Design review of an antibody Fv against a DUF5666 domain-containing protein

This site posed a problem of mixed chemistry. Its strands offered glycines, threonines and a few nonpolar side chains, interspersed with acidic and basic residues and bordered by charged loops. A binder had to cover the nonpolar surface without leaving buried charges unpaired. The target was a DUF5666 domain-containing protein from a Solirubrobacterales bacterium, and the sequence used may be a single domain of it.

Target sequence: MKRIAALAATATVLAIPAAAQANTIDQEGFIAGDKSATVRLRVKVTNGEAKKIGGFRVKNVEANCGKKVIRIQLTALVPVKVESDGGFKVRLPDGDGGVLRISGNVEDSGHSTVGSLKTNDFKAGDMTCMVSKQRFTTASN

Starting design: VH: QVQLVQSGAEVKKPGSSVKVSCKASGYTFNAYSIHWVRQAPGQGLEWMGWIFIFDGYTQYNEKFKGRVTITADKSTSTAYMELSSLRSEDTAVYYCAREGFYRNYWGQGTTVTVSS VL: DIQMTQSPSSLSASVGDRVTITCKASQNINKWLAWYQQKPGKAPKSLISSANKLQSGVPSRFSGSGSGTDFTLTISSLQPEDFATYFCQQDLPPPWTFGQGTKVEIK

Predicted structure:
């Protein structure tokens, strides 16, 4: 009987030039103490460092309109810089005197975020409303 | 894994104070709130208050009328609940809980007995 | 405050029985209700969140239903390890409020 020759194959790994590892991390979470109000956002990460945060979508958050309370959606989609300590600030005017402010810290190399959001007075039809300071937590899944 | 490990059982006299600790691990402590809930013997659960760790914001159940103080130490990942002017009806198991989007996570409980 | 009313306060059932526990909220809480199991000397264990979302590691014989003000926990075939007290919780803005509990005893 002839033996079948075993060919030893050496795996050749193609050398791929090292490039900066960049990715986008989606996070979701909630207004602290009110899980019915949800927060979604995106963090852009390069080599494990959070660089930008944006794509904020806040649903079902309370707004106070005098004696009436309503539930609204807030968005802040344009990314802002994340500082080296993880801090960020968003300021988004509505063009009619209202301003949305979001601030906080990106944590865990872009895998969680903690912060707060608020508005000054803004117009909602015939009402003048505001969102008092709301605290939020988000994380990747 | 998310873990909340609480301090040991306490026996206290009426009029004194108790401070219960809750050490967190397995998640970013700074990013979540901690709630405190108690359960008297044979009774249901009663919410005492919460702290948002990031900025230290607290809110308390009015029933306690300023007898409860909730604090946190970020450097040790530990939350604290202090209940002052203890009464016999404060005898209970005290729980810390981390609020999560999909579920809450509970500590093992700390038995506080108030007796003369 | 949102008050949570459970019924019954206790029940006795045999292994294999279908058990139903109800929870009623004093106002609309949408789906923001959790169910817990608690055995003597232990912390509450999460069973169900958001009215009907079964938690990881919880047997499929447990199910939750309802929205708005009326909620139900069902154990489709009671097992000996299901002897415990069951609580509902509204999981909306503080104060958190809990049902008074339902003690399930095995005949």
């Amino acid at each position: 009987m002839k033996r079948i020759a075993a060919l030893a194959a050496t795996a050749t790994v193609l050398a791929i030039p090292a490039a900066a590892q960049a990715n986008t991390i989606d996070q979701e979470g909630f207004i602290a103490g009110d899980k019915s109000a949800t927060v979604r956002l995106r963090v852009k990460v390069t080599n494990g460092e959070a660089k930008k945060i944006g794509g904020f979508r806040v649903k079902n958050v309370e707004a106070n309109c005098g004696k009436k309370v309503i539930r609204i959606q807030l968005t802040a989609l344009v990314p802002v810089k994340v500082e080296s300590d993880g801090g960020f600030k968003v300021r988004l005017p509505d063009g009619d005197g209202g301003v949305l402010r979001i601030s906080g810290n990106v944590e865990d190399s872009g895998h969680s975020t903690v912060g707060s959001l608020k508005t000054n007075d803004f117009k909602a039809g015939d009402m003048t409303c505001m969102v008092s300071k709301q605290r939020f937590t988000t994380a990747s899944n | 894994q998310v873990q909340l490990v609480q301090s040991g059982a306490e026996v206290k006299k009426p009029g004194s104070s108790v401070k219960v600790s809750c050490k967190a691990s397995g998640y970013t402590f700074n990013a979540y709130s901690i709630h405190w809930v108690r359960q008297a013997p044979g009774q249901g659960l009663e919410w005492m208050g919460w702290i948002f760790i990031f900025d230290g914001y607290t809110q308390y159940n009015e029933k306690f009328k300023g007898r409860v103080t909730i604090t946190a130490d970020k450097s040790t990942s530990t939350a604290y609940m202090e209940l002052s002017s203890l009464r016999s009806e404060d005898t209970a198991v005290y729980y810390c809980a981390r609020e999560g989007f999909y579920r809450n996570y509970w500590g093992q409980g700390t038995t506080v007995t108030v007796s003369s | 405050d949102i008050q949570m009313t459970q019924s019954p306060s206790s029940l006795s059932a045999s292994v294999g029985d279908r058990v139903t526990i109800t929870c009623k909220a004093s106002q609309n809480i949408n789906k923001w209700l959790a169910w817990y199991q608690q055995k003597p000397g232990k912390a509450p264990k999460s069973l169900i969140s958001s009215a009907n979302k079964l938690q990881s590691g919880v047997p499929s014989r447990f199910s939750g239903s309802g929205s708005g003000t009326d909620f139900t926990l069902t154990i489709s075939s009671l097992q000996p390890e299901d002897f415990a007290t069951y609580f509902c919780q509204q999981d909306l803005p503080p104060p958190w409020t809990f049902g008074q509990g339902t003690k399930v005893e095995i005949k």

All structures and effects on binding here are a prediction model's plausible guesses, and none was measured. Numbering runs sequentially along each chain, without an antibody numbering scheme.

In the starting model, heavy-chain CDR-H1 lay by target E107, D108 and T137, while CDR-H2 covered the surface around target V114 and R135. CDR-H3 reached target E28 to F30 and, together with the light chain, met the target loop carrying K35.

Variant 1. Introducing heavy-chain F52G greatly decreased the predicted affinity relative to the starting design. In CDR-H2, the F52 ring had rested against target A32, V114, F136 and R135, bridging a loop and the strands. Glycine has no side chain to fill that space, and the variant could not be placed on the target with confidence. The likely cause was the loss of a central nonpolar contact.

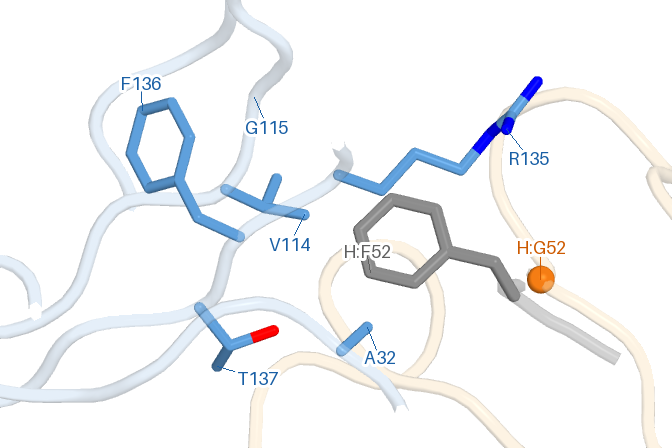
Heavy-chain F52G, overlaid on the earlier pose near target A32, V114, R135 and F136, with the old side chain in gray, the new residue in orange and target residues in blue. Throughout, dashed lines are the polar contacts of just the one model drawn; the discussion ignores those that don't recur across predictions.

Variant 2. Under heavy-chain F52I, the modelled interaction was strongly disfavoured, and the starting design remained the best so far. Isoleucine kept the position hydrophobic, yet no reliable binding arrangement emerged. It is shorter than phenylalanine and branches next to the backbone, so it probably could not span the surface from target A32 to F136 as the flat ring had.

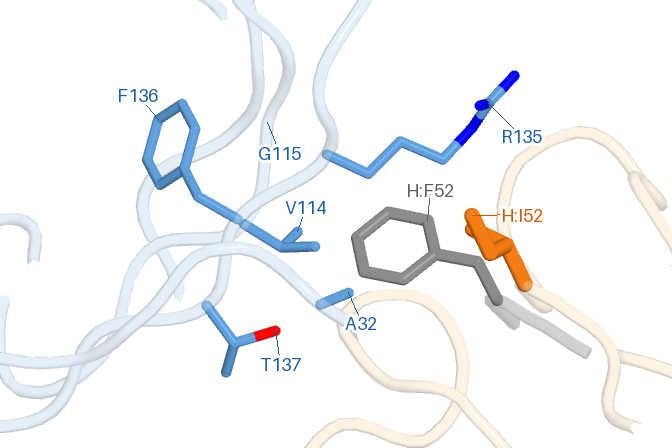
Heavy-chain F52I, overlaid on the earlier pose beside target A32, V114, R135 and F136.

Variant 3. For heavy-chain Y32R, the predicted verdict was a badly impaired binder, and the substitution was dropped. The CDR-H1 tyrosine had lain against target T137, whereas the arginine variant had no dependable placement. A flexible, charged side chain was presumably a poor replacement for a ring against this uncharged residue, although the tyrosine may also have supported the binder's own loops.

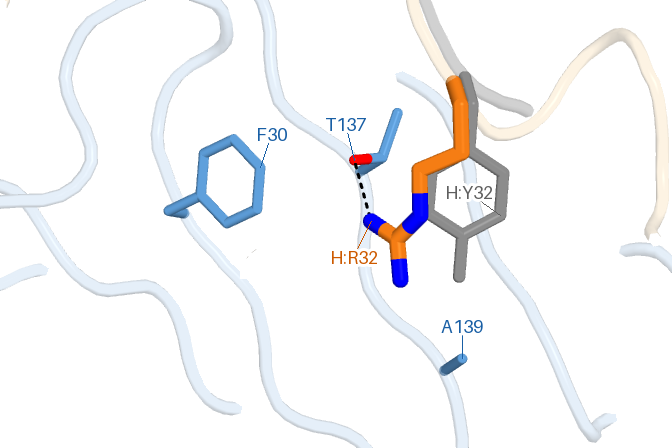
Heavy-chain Y32R, shown with target F30, T137 and A139.

Variant 4. With light-chain W32Q, predicted binding was much weaker than for the starting design, which was again retained. The CDR-L1 tryptophan had contacted target K35 and S36, and without it the model settled on no convincing complex. An indole offers a broad face for the aliphatic part of a lysine, which the smaller, polar glutamine probably could not supply.

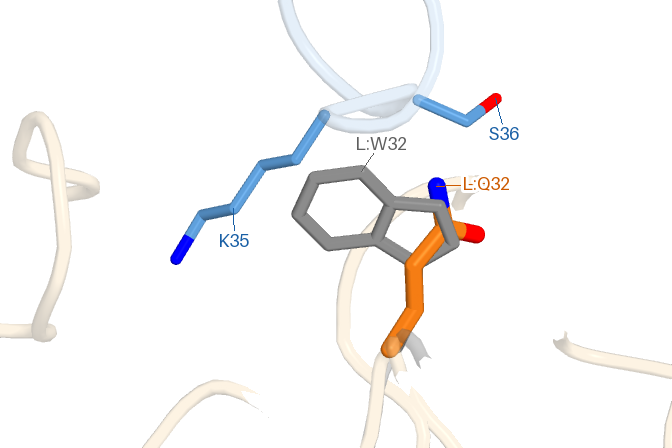
Light-chain W32Q, overlaid on the earlier pose next to target K35 and S36.

Variant 5. Heavy-chain A31V gave a large gain in predicted affinity and became the best design so far. In CDR-H1, alanine had contributed only a backbone hydrogen bond to target T137. Valine kept that bond and added side-chain contact with target E107 and S112, while heavy-chain F54 extended its contact to target G115. The extra methyl groups appeared to fill spare room against the strands without disturbing the backbone pairing.

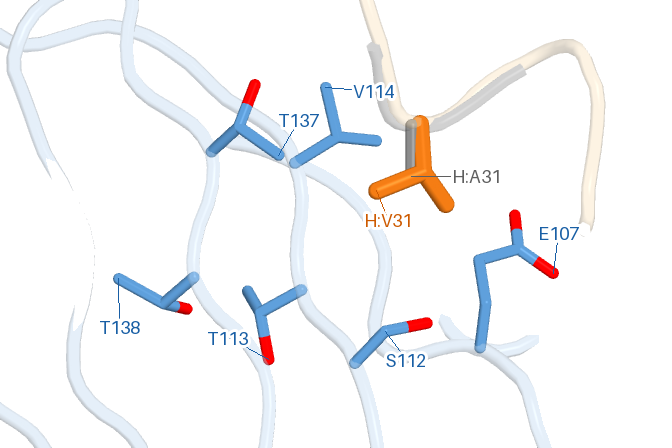
Heavy-chain A31V among target E107, S112, V114 and T137.

Variant 6. Following heavy-chain T28N+F52E+N104Q, predicted affinity fell far below that of the best design so far, and none of these was kept. T28 in CDR-H1 had touched target E107 and hydrogen-bonded to D108, F52 had covered the patch around target V114, and N104 in CDR-H3 had hydrogen-bonded to target K35. The variant's position on the target was uncertain. A carboxylate on that largely nonpolar patch was a plausible cause, given the earlier results at heavy-chain position 52, but the effects could not be separated.

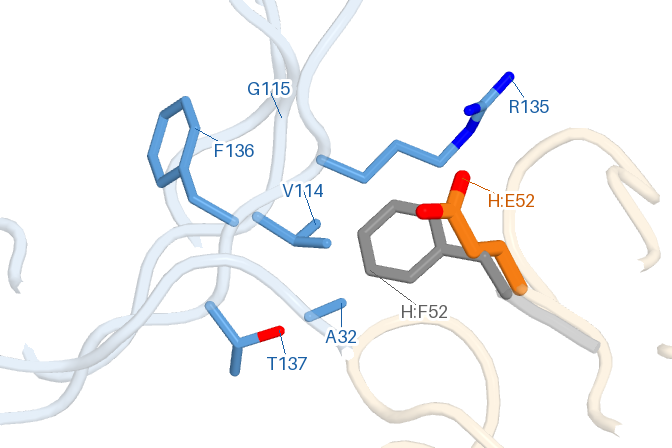
Heavy-chain F52E, overlaid on the earlier pose near target A32, V114, R135 and F136.

Variant 7. Introducing heavy-chain D55E+G100D+N104D sharply decreased the predicted affinity, so the A31V design stood. D55 in CDR-H2 had formed salt bridges with target K133 and R135, while the G100 backbone and N104, in CDR-H3, had hydrogen-bonded to target K35. Although acids near basic residues can look complementary, no trustworthy complex was obtained. Glutamate may have overreached its partners, or the new aspartates may have strained CDR-H3 and repelled heavy-chain E99. No individual substitution could be blamed.

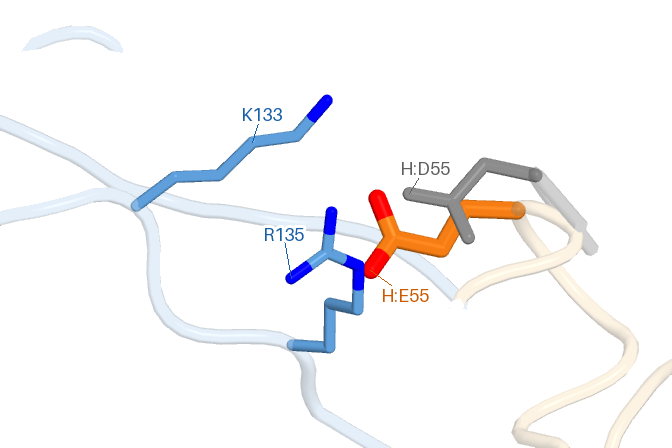
Heavy-chain D55E, overlaid on the earlier pose beside target K133 and R135.

Variant 8. Under heavy-chain F101H plus light-chain N30K+D91T, the modelled interaction was favoured, and all three were carried forward. In CDR-H3, F101 had contacted target E28, G29, F30 and T38. Histidine stayed against G29 and F30 but shifted toward T137 and T138, hydrogen-bonding to the T137 backbone and, through its own backbone, to target K35. Light-chain K30 in CDR-L1 grazed target S36 and N60, where asparagine had made no steady contact. Light-chain T91 in CDR-L3 only brushed target K35, giving up the aspartate's salt bridge. Heavy-chain N104 also lost its bond to K35, and heavy-chain E99 lost its contacts with target F30 and G33. A ring able to hydrogen-bond to a strand may have outweighed these losses, but the gain belonged to the combination.

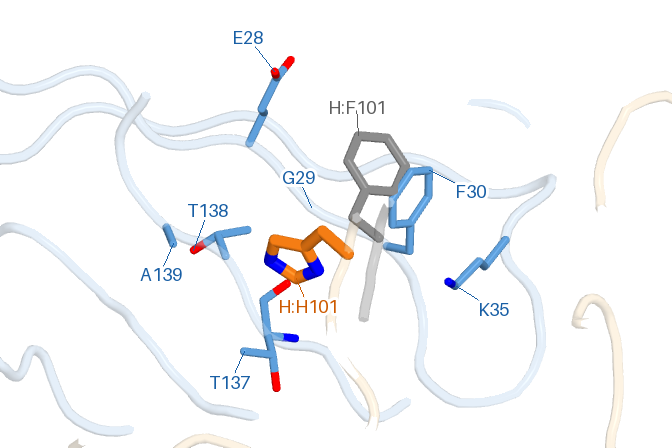
Heavy-chain F101H, shown with target E28, G29, F30, K35, T137 and T138.

Variant 9. For light-chain P93K, the predicted verdict was an improved binder, which became the best design so far. This CDR-L3 position only skimmed target G33 as either proline or lysine, so its own contacts did not explain the result. Elsewhere, light-chain L92 gained a backbone-to-backbone hydrogen bond with target K35, heavy-chain E99 formed a salt bridge with K35, and heavy-chain H101 exchanged contact with target G29 for A139. Removing proline may have freed CDR-L3 to align with the target loop.

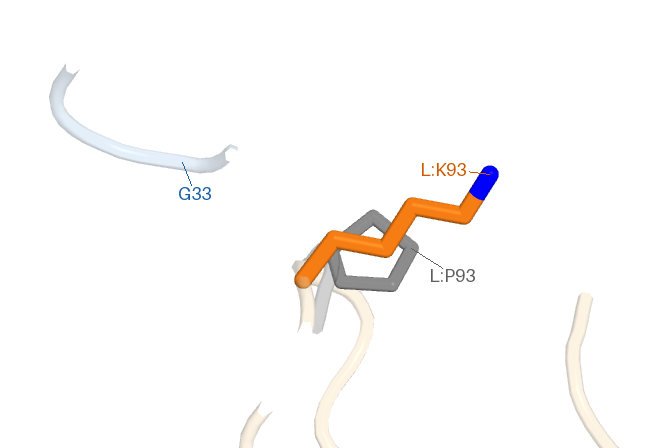
Light-chain P93K beside target G33.

Variant 10. With heavy-chain Y57F, predicted binding was essentially unchanged from the best design so far, and tyrosine was retained. Either ring lay against target R135 from this CDR-H2 position. The contact therefore seemed to rely on the aromatic face, a common partner for arginine, with little contribution from the hydroxyl.

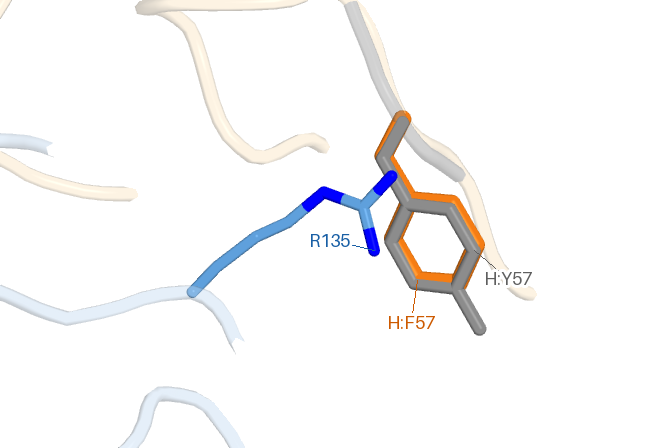
Heavy-chain Y57F against target R135.

Variant 11. Heavy-chain N30D+F52L+F54L gave a large loss in predicted affinity and was not adopted. In CDR-H2, L52 still touched target A32 and R135 but no longer reached V114 or F136. L54 kept only V114, where the ring had also covered target G104, N105 and G115. In CDR-H1, N30 had lightly touched target E107 and V114, and aspartate kept only the latter, perhaps because of charge repulsion. Reduced coverage of the strands was a likely explanation, though the substitutions were tested together.

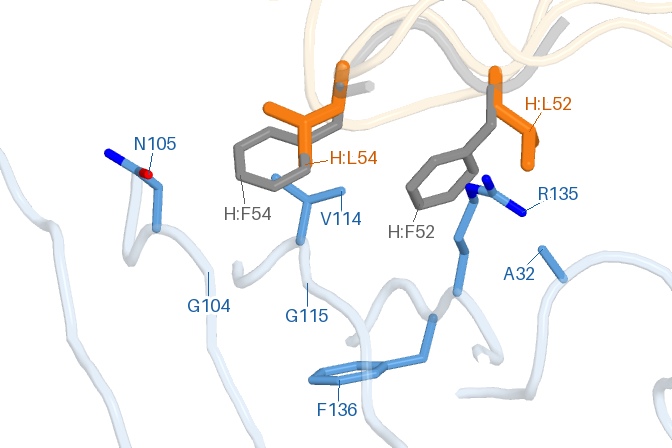
Heavy-chain F52L+F54L over target A32, G104, N105, V114, G115, R135 and F136.

Variant 12. Following heavy-chain F54Y+Y57F plus light-chain T91D, predicted affinity was about maintained, and the best design so far stayed in place. Heavy-chain Y54 preserved the phenylalanine's contacts and added a hydrogen bond to target N105, while F57 still lay against target R135. Light-chain D91 restored the salt bridge to target K35, but heavy-chain H101 lost contact with target A139. The added polar interactions brought no net benefit, possibly because they only repaid the cost of displacing water.

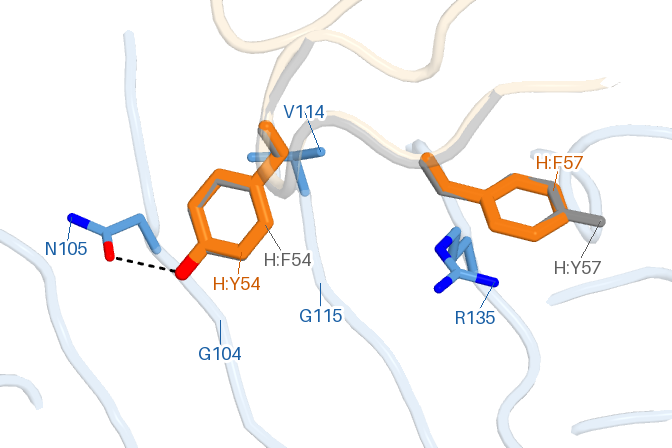
Heavy-chain F54Y+Y57F, shown with target G104, N105, V114, G115 and R135.

Variant 13. Introducing heavy-chain F52L alone decreased the predicted affinity, and phenylalanine was kept. Leucine again held target A32 and R135 while losing V114 and F136. Neighbouring heavy-chain F54 lost target G104 and N105, and a hydrogen bond gained between heavy-chain N30 and target E107 did not compensate. The ring at position 52 thus appeared both to fill the patch and to position its neighbour. The decline was milder than in variant 11, suggesting that N30D, F54L or both had added to that loss.

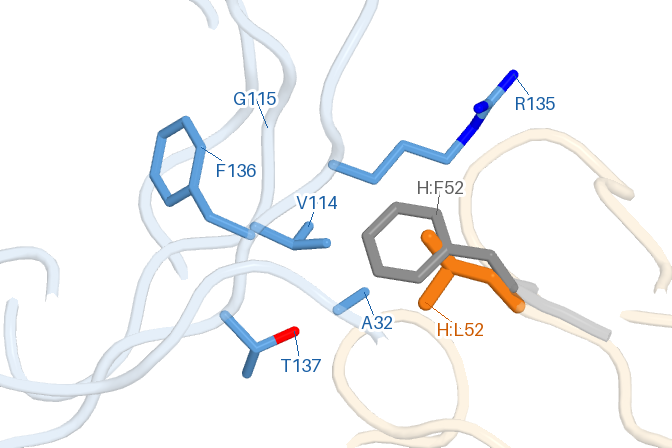
Heavy-chain F52L near target A32, V114, R135 and F136.

Variant 14. Under light-chain L92V, the modelled interaction was largely unaffected, and leucine was retained. In CDR-L3, valine kept the backbone hydrogen bond and side-chain contact with target K35 but did not reach S36. The salt bridge from heavy-chain E99 to K35 also disappeared. Neither lost contact seemed essential, which suggested that the backbone pairing mattered more here than side-chain length.

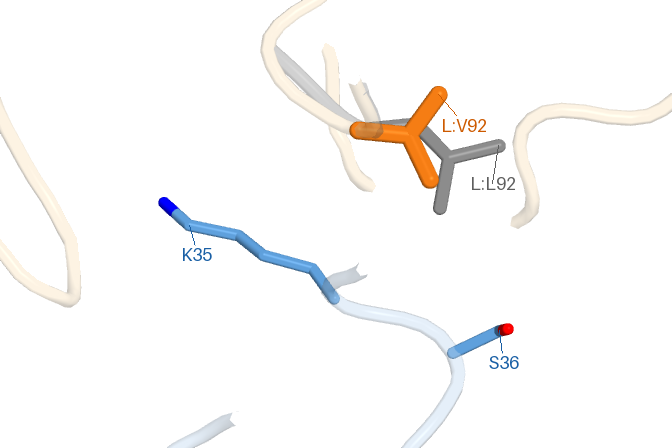
Light-chain L92V next to target K35 and S36.

Variant 15. For heavy-chain V31Y+F54V plus light-chain T91I, the predicted verdict was a severely impaired binder, and the substitutions were discarded. Heavy-chain Y31 hydrogen-bonded to target E107 and S112 and reached V114, but lost valine's backbone bond to T137. Nearby, heavy-chain T28 lost target E107 and D108, and Y32 lost T137. Heavy-chain V54 touched only target V114, leaving G104, N105 and G115 uncovered, while light-chain I91 had as little contact with target K35 as threonine. New contacts from heavy-chain F52 and H101 to target T137, and from Y102 to target F30, did not make up the difference. The bulky tyrosine may have displaced CDR-H1, but its effect could not be separated from the loss of the ring at position 54.

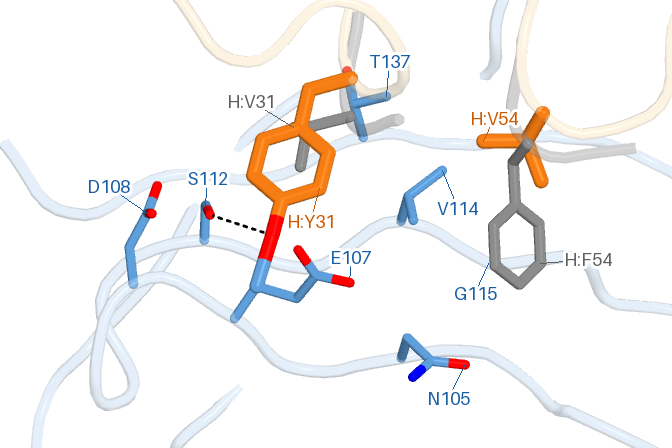
Heavy-chain V31Y+F54V, shown with target N105, E107, D108, S112, V114, G115 and T137.

The best design overall was variant 9, carrying heavy-chain A31V+F101H and light-chain N30K+D91T+P93K. Its interface was modelled with confidence, and it was predicted to bind far better than the starting design.

Final design: VH: QVQLVQSGAEVKKPGSSVKVSCKASGYTFNVYSIHWVRQAPGQGLEWMGWIFIFDGYTQYNEKFKGRVTITADKSTSTAYMELSSLRSEDTAVYYCAREGHYRNYWGQGTTVTVSS VL: DIQMTQSPSSLSASVGDRVTITCKASQNIKKWLAWYQQKPGKAPKSLISSANKLQSGVPSRFSGSGSGTDFTLTISSLQPEDFATYFCQQTLKPPWTFGQGTKVEIK

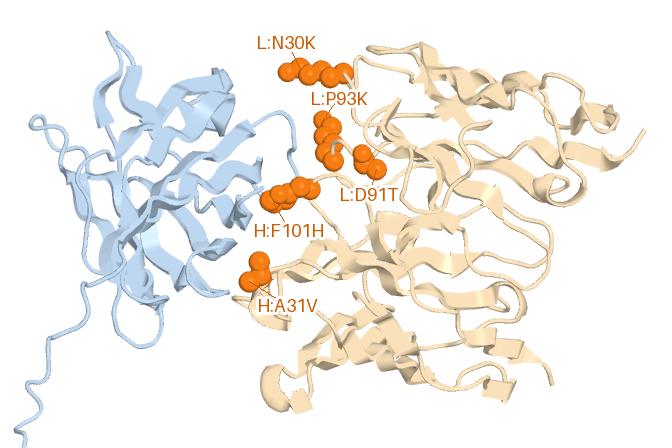
The whole final complex, with the target in pale blue, the binder in pale orange and the side chains that differ from the start as orange spheres.

For this target, the predictions favoured aromatic coverage of the strands, above all by heavy-chain F52 against target A32, V114, R135 and F136. A ring also seemed preferable at heavy-chain position 54, where target G104 and G115 leave a flat surface, and either tyrosine or phenylalanine served at position 57 against target R135. Heavy-chain Y32 against target T137 and light-chain W32 against target K35 were both worth preserving. Heavy-chain position 31 favoured a compact valine that added contact while keeping its backbone bond to T137. Heavy-chain H101 suited the strand around T137, and heavy-chain T28 and D55 supplied polar partners for target D108 and for K133 and R135, though none of these three positions was tested alone.

At the target's K35 loop, the predictions favoured backbone pairing through light-chain L92 or V92, with lysine preferred to proline at light-chain position 93. Salt bridges to K35 appeared dispensable. They argued against glycine or aliphatic replacements for heavy-chain F52, arginine for heavy-chain Y32 and glutamine for light-chain W32. On the weaker evidence of combined substitutions, they also discouraged a bulky residue at heavy-chain position 31, a smaller one at 54, and extra acids in CDR-H3.